Scientist: Which surface of the target does this minibinder cover? The target is an alpha/beta fold hydrolase from Streptomyces.

Its sequence is: MEAARETTTVTVTDPGEDDGGATGAGADPVRLFCTDHGGDGPPLLLLHGLAGHCGEWEALAARFAATHRVIAFDARGSGASTRRPGDVTRAAHVRDVRAVVRRFGLAGEDTVLVGQSMGGLTALLTAAAHPEVCRALVLIEAGPAGPSPGLPEQIGRWLDSWPVPFPDRAAAEAFFGGGPAGRAWAAGLAPGPGGLHPRVDRDVMVATVQE

The binder starts as: MIRLSDIELDNDLSGIEDFDGDDVKRIKVVVLRYDEEEDDYVIKYIYILLVLPNGRPLLVRIS

Backbone model:
Amino acid sequence: MEAARETTTVTVTDPGEDDGGATGAGADPVRLFCTDHGGDGPPLLLLHGLAGHCGEWEALAARFAATHRVIAFDARGSGASTRRPGDVTRAAHVRDVRAVVRRFGLAGEDTVLVGQSMGGLTALLTAAAHPEVCRALVLIEAGPAGPSPGLPEQIGRWLDSWPVPFPDRAAAEAFFGGGPAGRAWAAGLAPGPGGLHPRVDRDVMVATVQE
Amino acid sequence: MIRLSDIELDNDLSGIEDFDGDDVKRIKVVVLRYDEEEDDYVIKYIYILLVLPNGRPLLVRIS
């Protein structure tokens, strides 16, 4: 039985390329699926890694909700957020963090951004560009060196290795190594033809890593 | 446009003394790595991210 949490959607409108044109049409909105785990106290905003989803944070959120207001969201291109956003650049991901901070009224002097892997890169770039957004960062399996040059190819090969469709949840859990991590990854899959399917597109994930 | 290359690593702090310390934003950055011996995440690095009044971001390792 999970702790009480609420879900909502945050809409982000990207600027168009050279978005001052006379025609004036903006980019299609990006919808971000957010979970508010509640809690009193300083906010923790949780950013998952590439090809992940906000459900990976459930155990951590349950523990910290006693002392913090815990918010997480599915990054653009992932989970229940817009599957194929037109813009997957780091700047677009930074705009997403800022939109979530504004939507939940998170006071920057109290807010900690927690980012895993590519979510850590997003957290770092957000703080560097908009230092008023947070007071501290926690980076998990991430650092200032950034992604290695071979990462796009590695991500592509990794996603290609997924046995899609997964026949059932148990098979997915086993593929992802079992245990709590395997269950978290498997929980990110959705029913579809022949079994369970990823909630990411390979080309979108590869492009996201390339910027 | 925000890029990782816009963040300077702590190799040269020359010129930083030109700014009033109150005008420099400071953000603590804690880096965690999984440690197999501890079967837990441990602090690997601690940095301070400095954002100067001209917008220049610098990352200084302090551990």

Colleague: It covers a largely hydrophobic patch: a helix face from Leu121 to Ala129, a strand from Ala136 to Ile140, and the nearby Pro131 and Pro144. The binder's second strand pairs with that target strand through backbone hydrogen bonds. All the structures and outcomes we discuss are computed predictions, with nothing measured in a laboratory.

Scientist: Each round mutates the best binder so far, the parent sequence. What comes of proline in place of Lys28, in the second strand?

Colleague: By the model, it is about as likely to bind, so the parent stays. Proline keeps a backbone hydrogen bond with target Leu137 and adds contact with Ala136. Its ring prevents it from donating such a bond, but its carbonyl can still accept one.

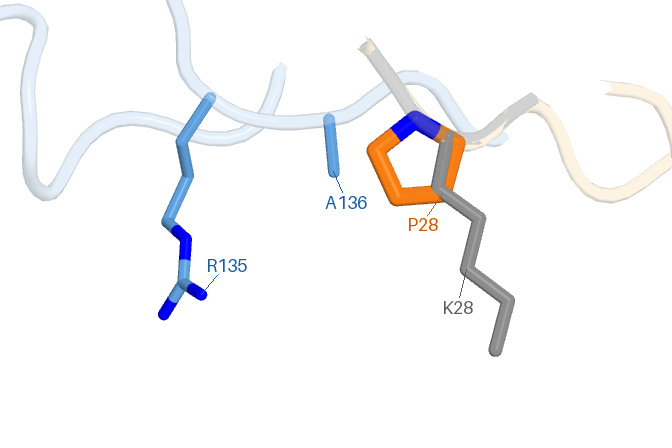
Proline (orange) in place of Lys28 (gray), with target Arg135 and Ala136 in blue. The close-ups each come from a single predicted structure, whose polar contacts are dashed; some don't hold up in repeat predictions, and the text doesn't count them.

Scientist: And alanine in place of Leu4, in the opening loop, with phenylalanine in place of Leu49, in the third strand?

Colleague: Predicted binding is far less likely. The leucines touch target Leu121, Pro144, Ala127 and Ala128, whereas the variant cannot be placed reliably. Alanine may leave a gap, or phenylalanine may crowd the helix.

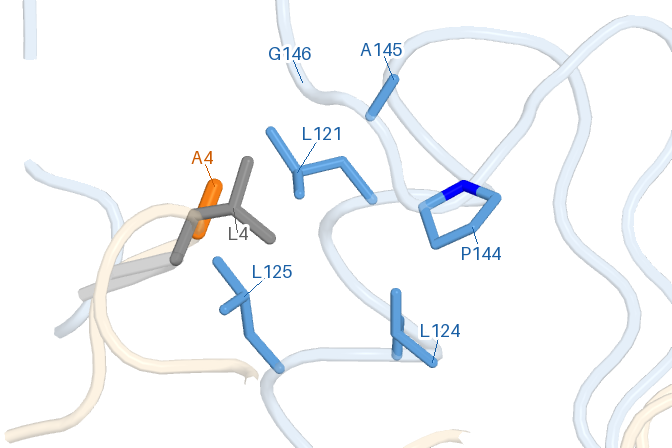
Alanine in place of Leu4, near target Leu121 and Pro144.

Scientist: What about phenylalanine in place of Ile2, in that loop, and leucine in place of Tyr47, in the third strand?

Colleague: The model makes that less likely to bind. Ile2 rests against target Leu125 and Ala129, but phenylalanine finds no lasting partner. Leu47 still meets target Pro144, though without an aromatic ring. Either mutation could be responsible.

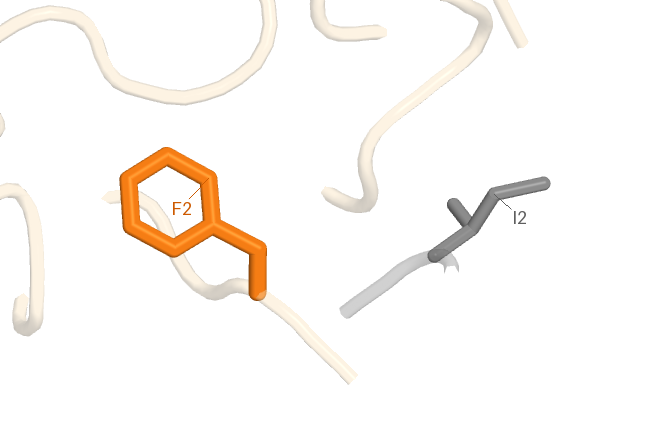
Phenylalanine in place of Ile2, with the old binder overlaid on the new pose.

Scientist: How about tyrosine in place of Leu4 and valine in place of Leu49?

Colleague: It is much less likely to bind, by the model. Tyrosine keeps leucine's partners and adds hydrogen bonds to the target backbone from Gly143 to Gly146. The shorter valine, however, only grazes the helix. Extra hydrogen bonds do not guarantee a better design.

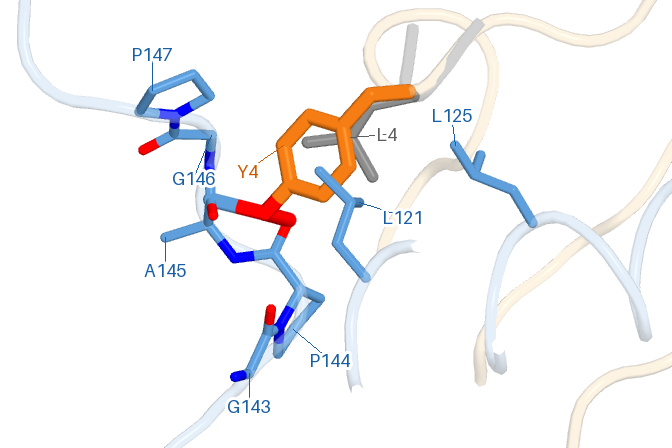
Tyrosine in place of Leu4, beside target Leu121 and Gly143 through Pro147.

Scientist: Suppose we have isoleucine in place of Leu4, glycine in place of Ile27 and alanine in place of Lys28?

Colleague: Modelled binding becomes far less likely, and no dependable arrangement emerges. In the parent's second strand, Ile27 touches target Ala127, Pro131 and Ala136. Glycine removes that side chain and may loosen the strand, though its effect isn't isolated.

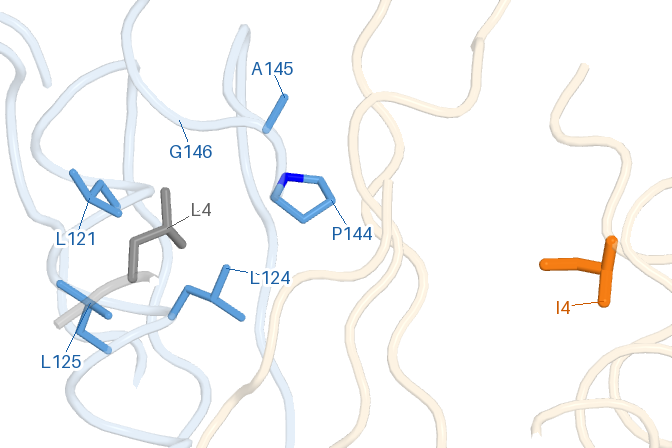
Isoleucine in place of Leu4, overlaid on the earlier pose near target Leu121 and Pro144.

Scientist: And alanine in place of Lys28, methionine in place of Leu32 and phenylalanine in place of Tyr41, across the second and third strands?

Colleague: The predicted chance of binding hardly moves, and the parent stays. Strand pairing survives, and phenylalanine covers target Ile140 and Glu141 as tyrosine does. Methionine keeps contact with target Val138 but loses Ile140.

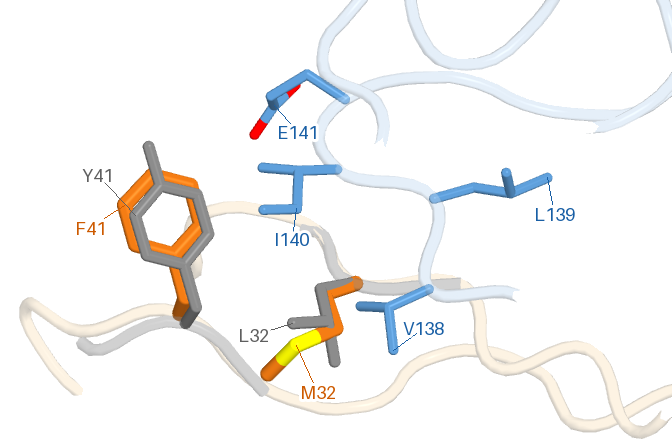
Methionine in place of Leu32 and phenylalanine in place of Tyr41, along target Val138 through Glu141.

Scientist: Within the second strand, what of isoleucine in place of Arg26, arginine in place of Lys28 and phenylalanine in place of Leu32?

Colleague: The model finds that far less likely to bind. All three positions keep their partners, while the binder's opening loop loses contacts with target Leu125 and Ala128. The contacts don't explain so large a drop.

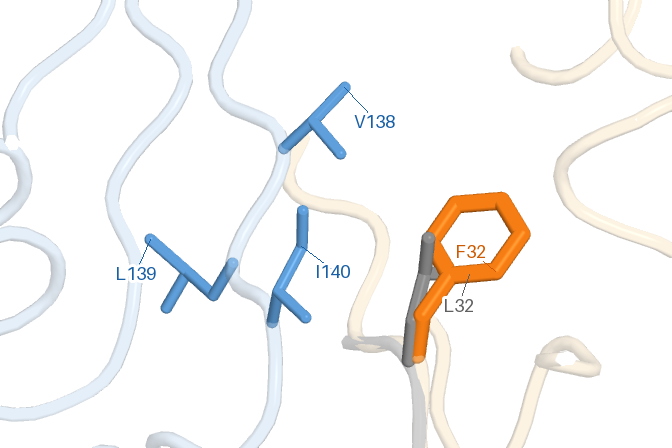
Phenylalanine in place of Leu32, beside target Val138, Leu139 and Ile140.

Scientist: What about proline in place of Lys28 with leucine in place of Pro57, in the fourth strand?

Colleague: That is more likely to bind, by the model, and becomes the parent sequence. Pro28 again touches target Ala136, and Leu57 takes over the contact with target Ala128. Since Pro28 alone makes little difference, Leu57 probably matters, by itself or in combination. Leucine may fit the helix better or suit a strand better than proline.

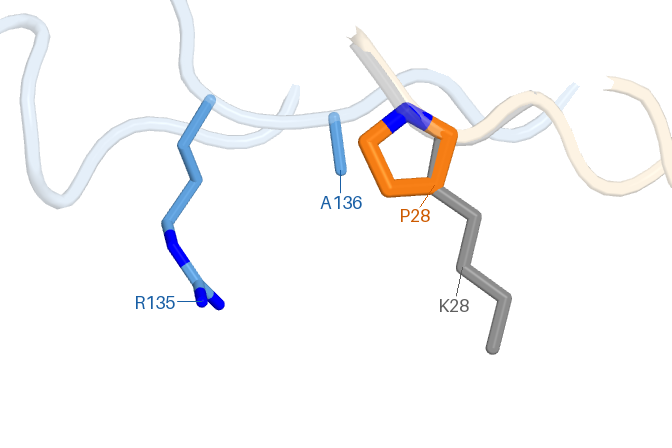
Proline in place of Lys28, near target Arg135 and Ala136.

Scientist: Next, valine in place of Leu9, in the first strand, and isoleucine in place of Val30, in the second?

Colleague: Predicted binding is about equally likely, so neither is kept. Val9 still reaches target Pro144, and Ile30 preserves the backbone bonds to target Leu137 and Leu139.

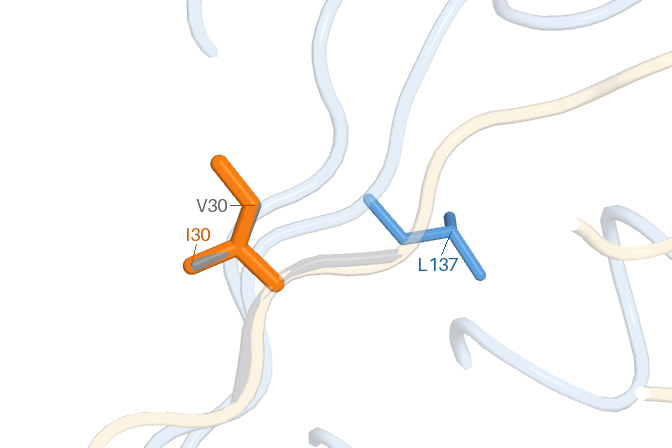
Isoleucine in place of Val30, beside target Leu137.

Scientist: And isoleucine in place of Val30 alone?

Colleague: The model again sees no real change, and the parent stands. The same backbone bonds form, which makes sense for two beta-branched residues that both suit strands.

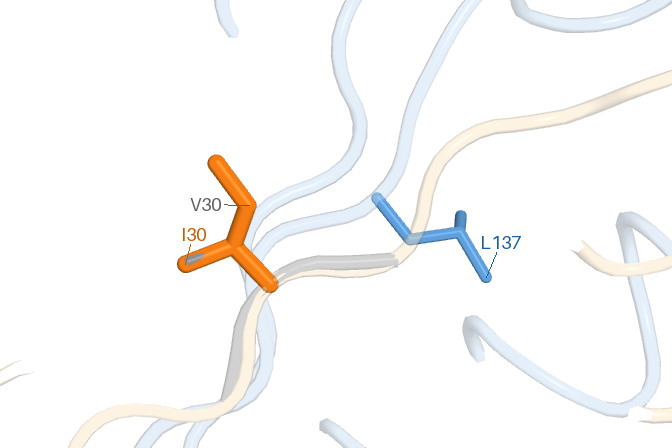
Target Leu137 with the binder's isoleucine in place of Val30.

Scientist: What if isoleucine in place of Val30 comes with valine in place of Ile2 and leucine in place of Gly15, in the binder's helix?

Colleague: Binding becomes more likely in the model, and all three enter the parent sequence. Val2 touches target Ala128 and Ala129, just as the outgoing Ile2 does, and position 15 has no stable contact either way. Leucine might steady the helix better than glycine, but the contacts don't explain the gain.

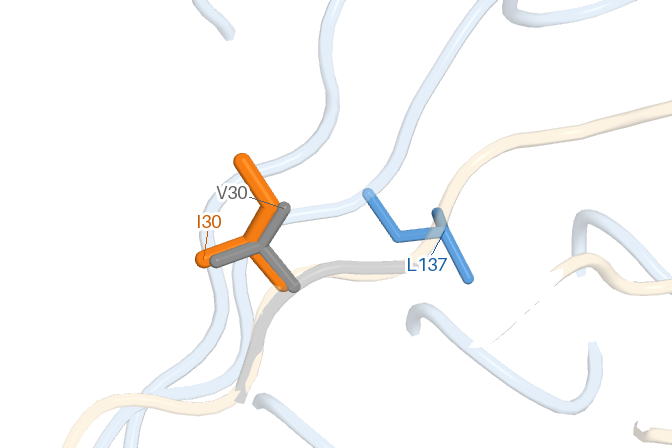
Isoleucine in place of Val30, shown with target Leu137.

Scientist: How about glutamine in place of Met1, proline in place of Ile7 and valine in place of Ile30?

Colleague: That is far less likely to bind, by the model. In the opening loop, Met1 touches target Ala91 and Ile7 touches target Leu124, and neither replacement holds a contact. Valine keeps the strand pairing, so the loop mutations are the likelier cause.

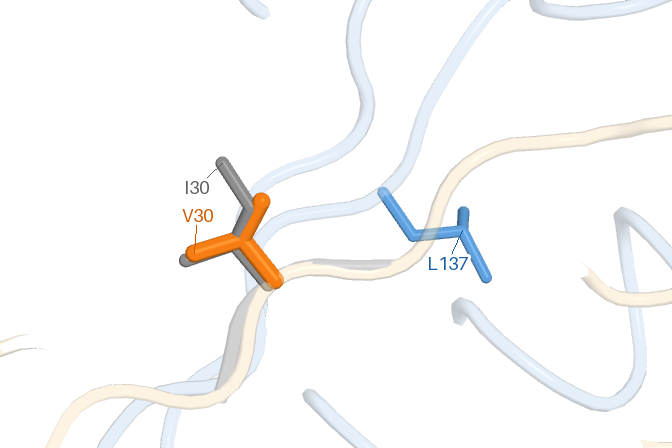
Valine in place of Ile30, beside target Leu137.

Scientist: And tyrosine in place of Ile30 with leucine in place of Tyr41?

Colleague: The computed likelihood of binding stays about level, so the parent remains. Tyr30 makes the same backbone bonds, suggesting some freedom in that side chain. Leu41 keeps target Ile140 but gives up Glu141.

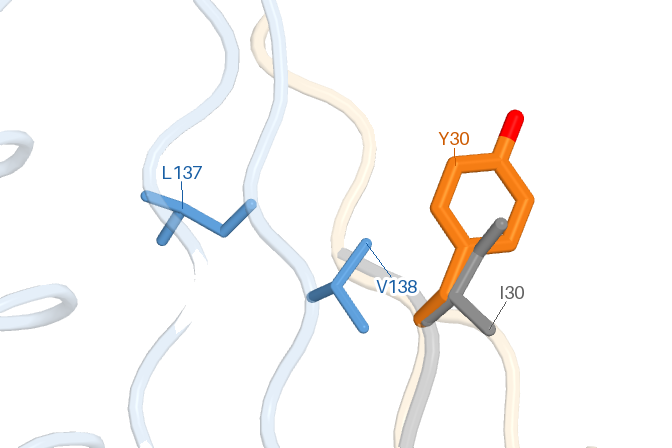
Tyrosine in place of Ile30, near target Leu137 and Val138.

Scientist: What follows from threonine in place of Phe19, in a loop, and leucine in place of Pro28?

Colleague: The model rates it less likely to bind. Leu28 retains proline's contacts and adds a backbone bond to target Arg135, while position 19 has no regular target partner before or after. Phe19 might support the binder's own fold, but the contacts leave this unexplained.

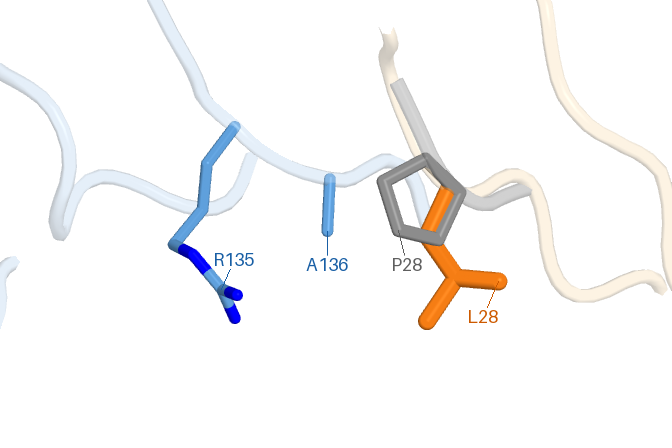
Leucine in place of Pro28, beside target Arg135 and Ala136.

Scientist: What does isoleucine in place of Tyr47 do?

Colleague: It makes predicted binding far less likely. Isoleucine still touches target Pro144, but binder Leu4 loses that proline and binder Ile7 loses target Leu124. Aromatic rings stack well against proline, so tyrosine may organize this corner. That would also fit the decline in the round containing Leu47.

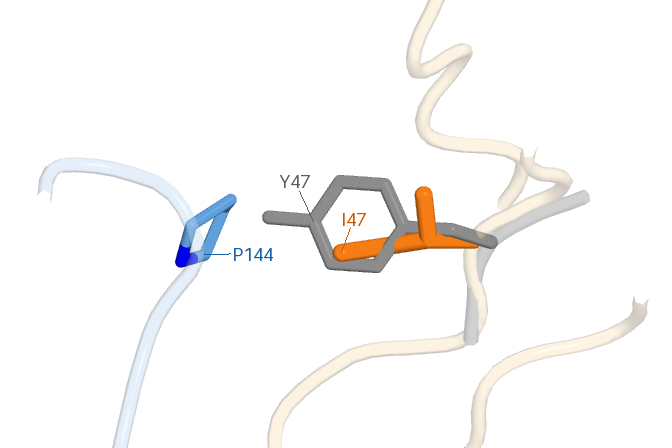
Isoleucine in place of Tyr47, next to target Pro144.

Scientist: And threonine in place of Asp10, in the first strand?

Colleague: By the model, this is more likely to bind, and it becomes the parent sequence. Neither residue consistently touches the target, so the effect is presumably indirect. Threonine favors strands more than aspartate does, and the swap removes a negative charge.

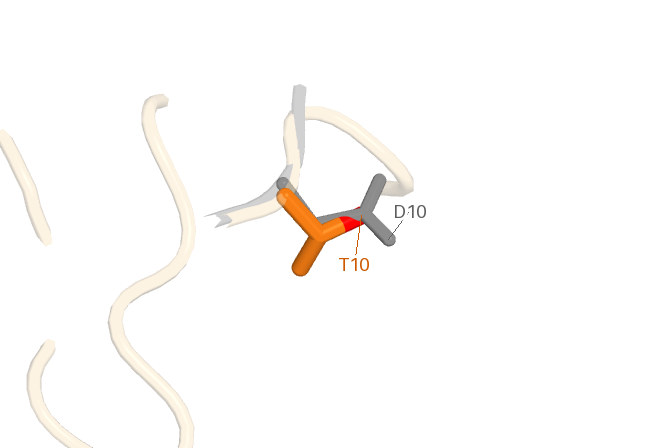
Threonine in place of Asp10, with no target residue close enough to show.

Scientist: What about tryptophan in place of both Ile7 and Ile27, with phenylalanine in place of Ile30?

Colleague: Modelled binding is much less likely. Trp7 reaches more of the target, and Phe30 keeps the strand pairing. Trp27 gains hydrogen bonds to the target backbone at Pro131 and Cys134 but loses Ala127 and Ala136. Binder Leu49 and Val51 also lose contacts, so the large rings may displace their neighbors.

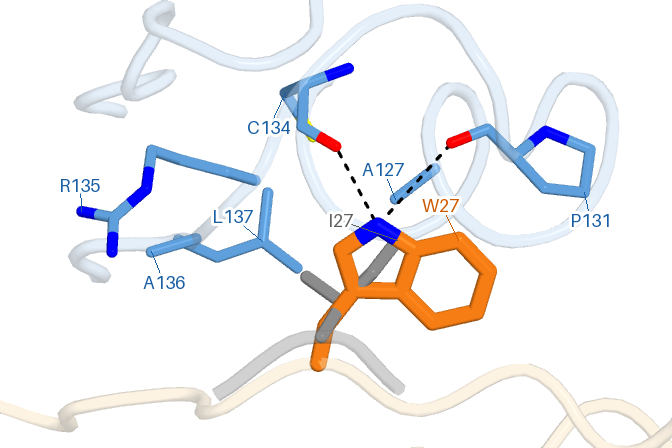
Tryptophan in place of Ile27, among target Ala127, Pro131, Cys134 and Ala136.

Scientist: And leucine in place of Arg26, lysine in place of Ile27 and glutamate in place of Leu49?

Colleague: That is far less likely to bind, the model says. Leu26 loses a glancing contact with target Arg135. Lys27 bonds to the target backbone at Pro131 and Cys134, while Glu49 keeps target Ala128 but loses Ala127. Pulling charged groups out of water onto this nonpolar patch is probably costly.

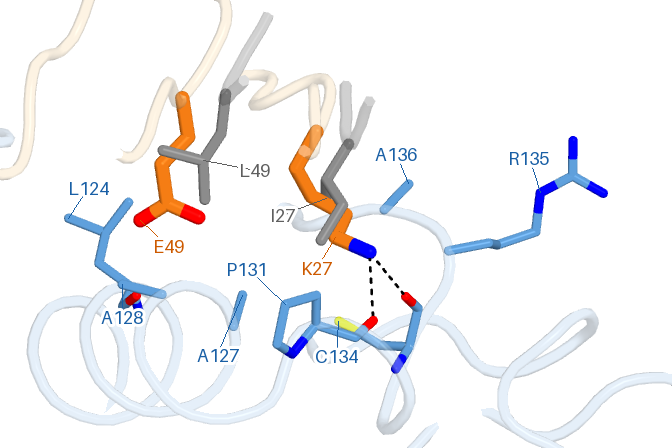
Lysine in place of Ile27 and glutamate in place of Leu49, near target Ala127, Ala128 and Pro131.

Scientist: Which design comes out best overall?

Colleague: The one carrying Val2, Thr10, Leu15, Pro28, Ile30 and Leu57. By the model, it is far more likely to bind than the start, and its interface is predicted with confidence.

Its sequence is: MVRLSDIELTNDLSLIEDFDGDDVKRIPVIVLRYDEEEDDYVIKYIYILLVLPNGRLLLVRIS

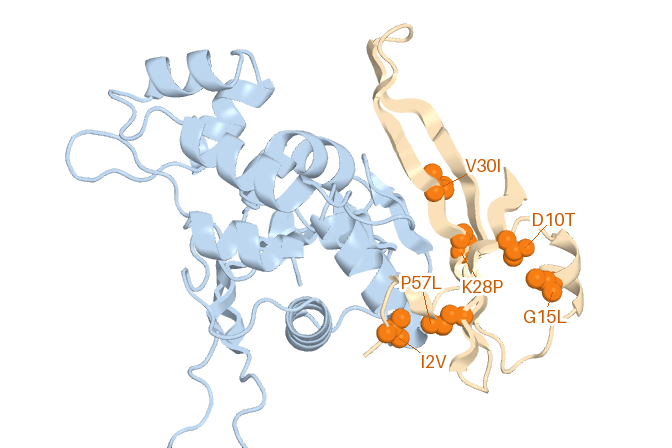
The final complex, with the target pale blue, the binder pale orange and side chains that differ from the start as orange spheres.

Scientist: So what does this target want from a binder?

Colleague: The predictions favor a strand, binder residues 28 to 34, whose backbone pairs with target Leu137, Leu139 and Glu141. Around it, they favor medium-sized hydrophobic side chains: binder Leu4, Ile7, Ile27, Leu49 and Leu57 against the helix, and Leu32 on the strand. Tyrosine is preferred at binder position 47, facing target Pro144, while positions 30 and 41 tolerate some variety. Away from the interface, residues suited to the local fold, such as Thr10, appear to help.

The predictions disfavor isoleucine at 47, and designs that shrink, enlarge or charge the hydrophobic cluster at binder positions 4, 7, 27 and 49. Those cluster mutations all come in combinations, so the warning is firmer for the group than for any one position.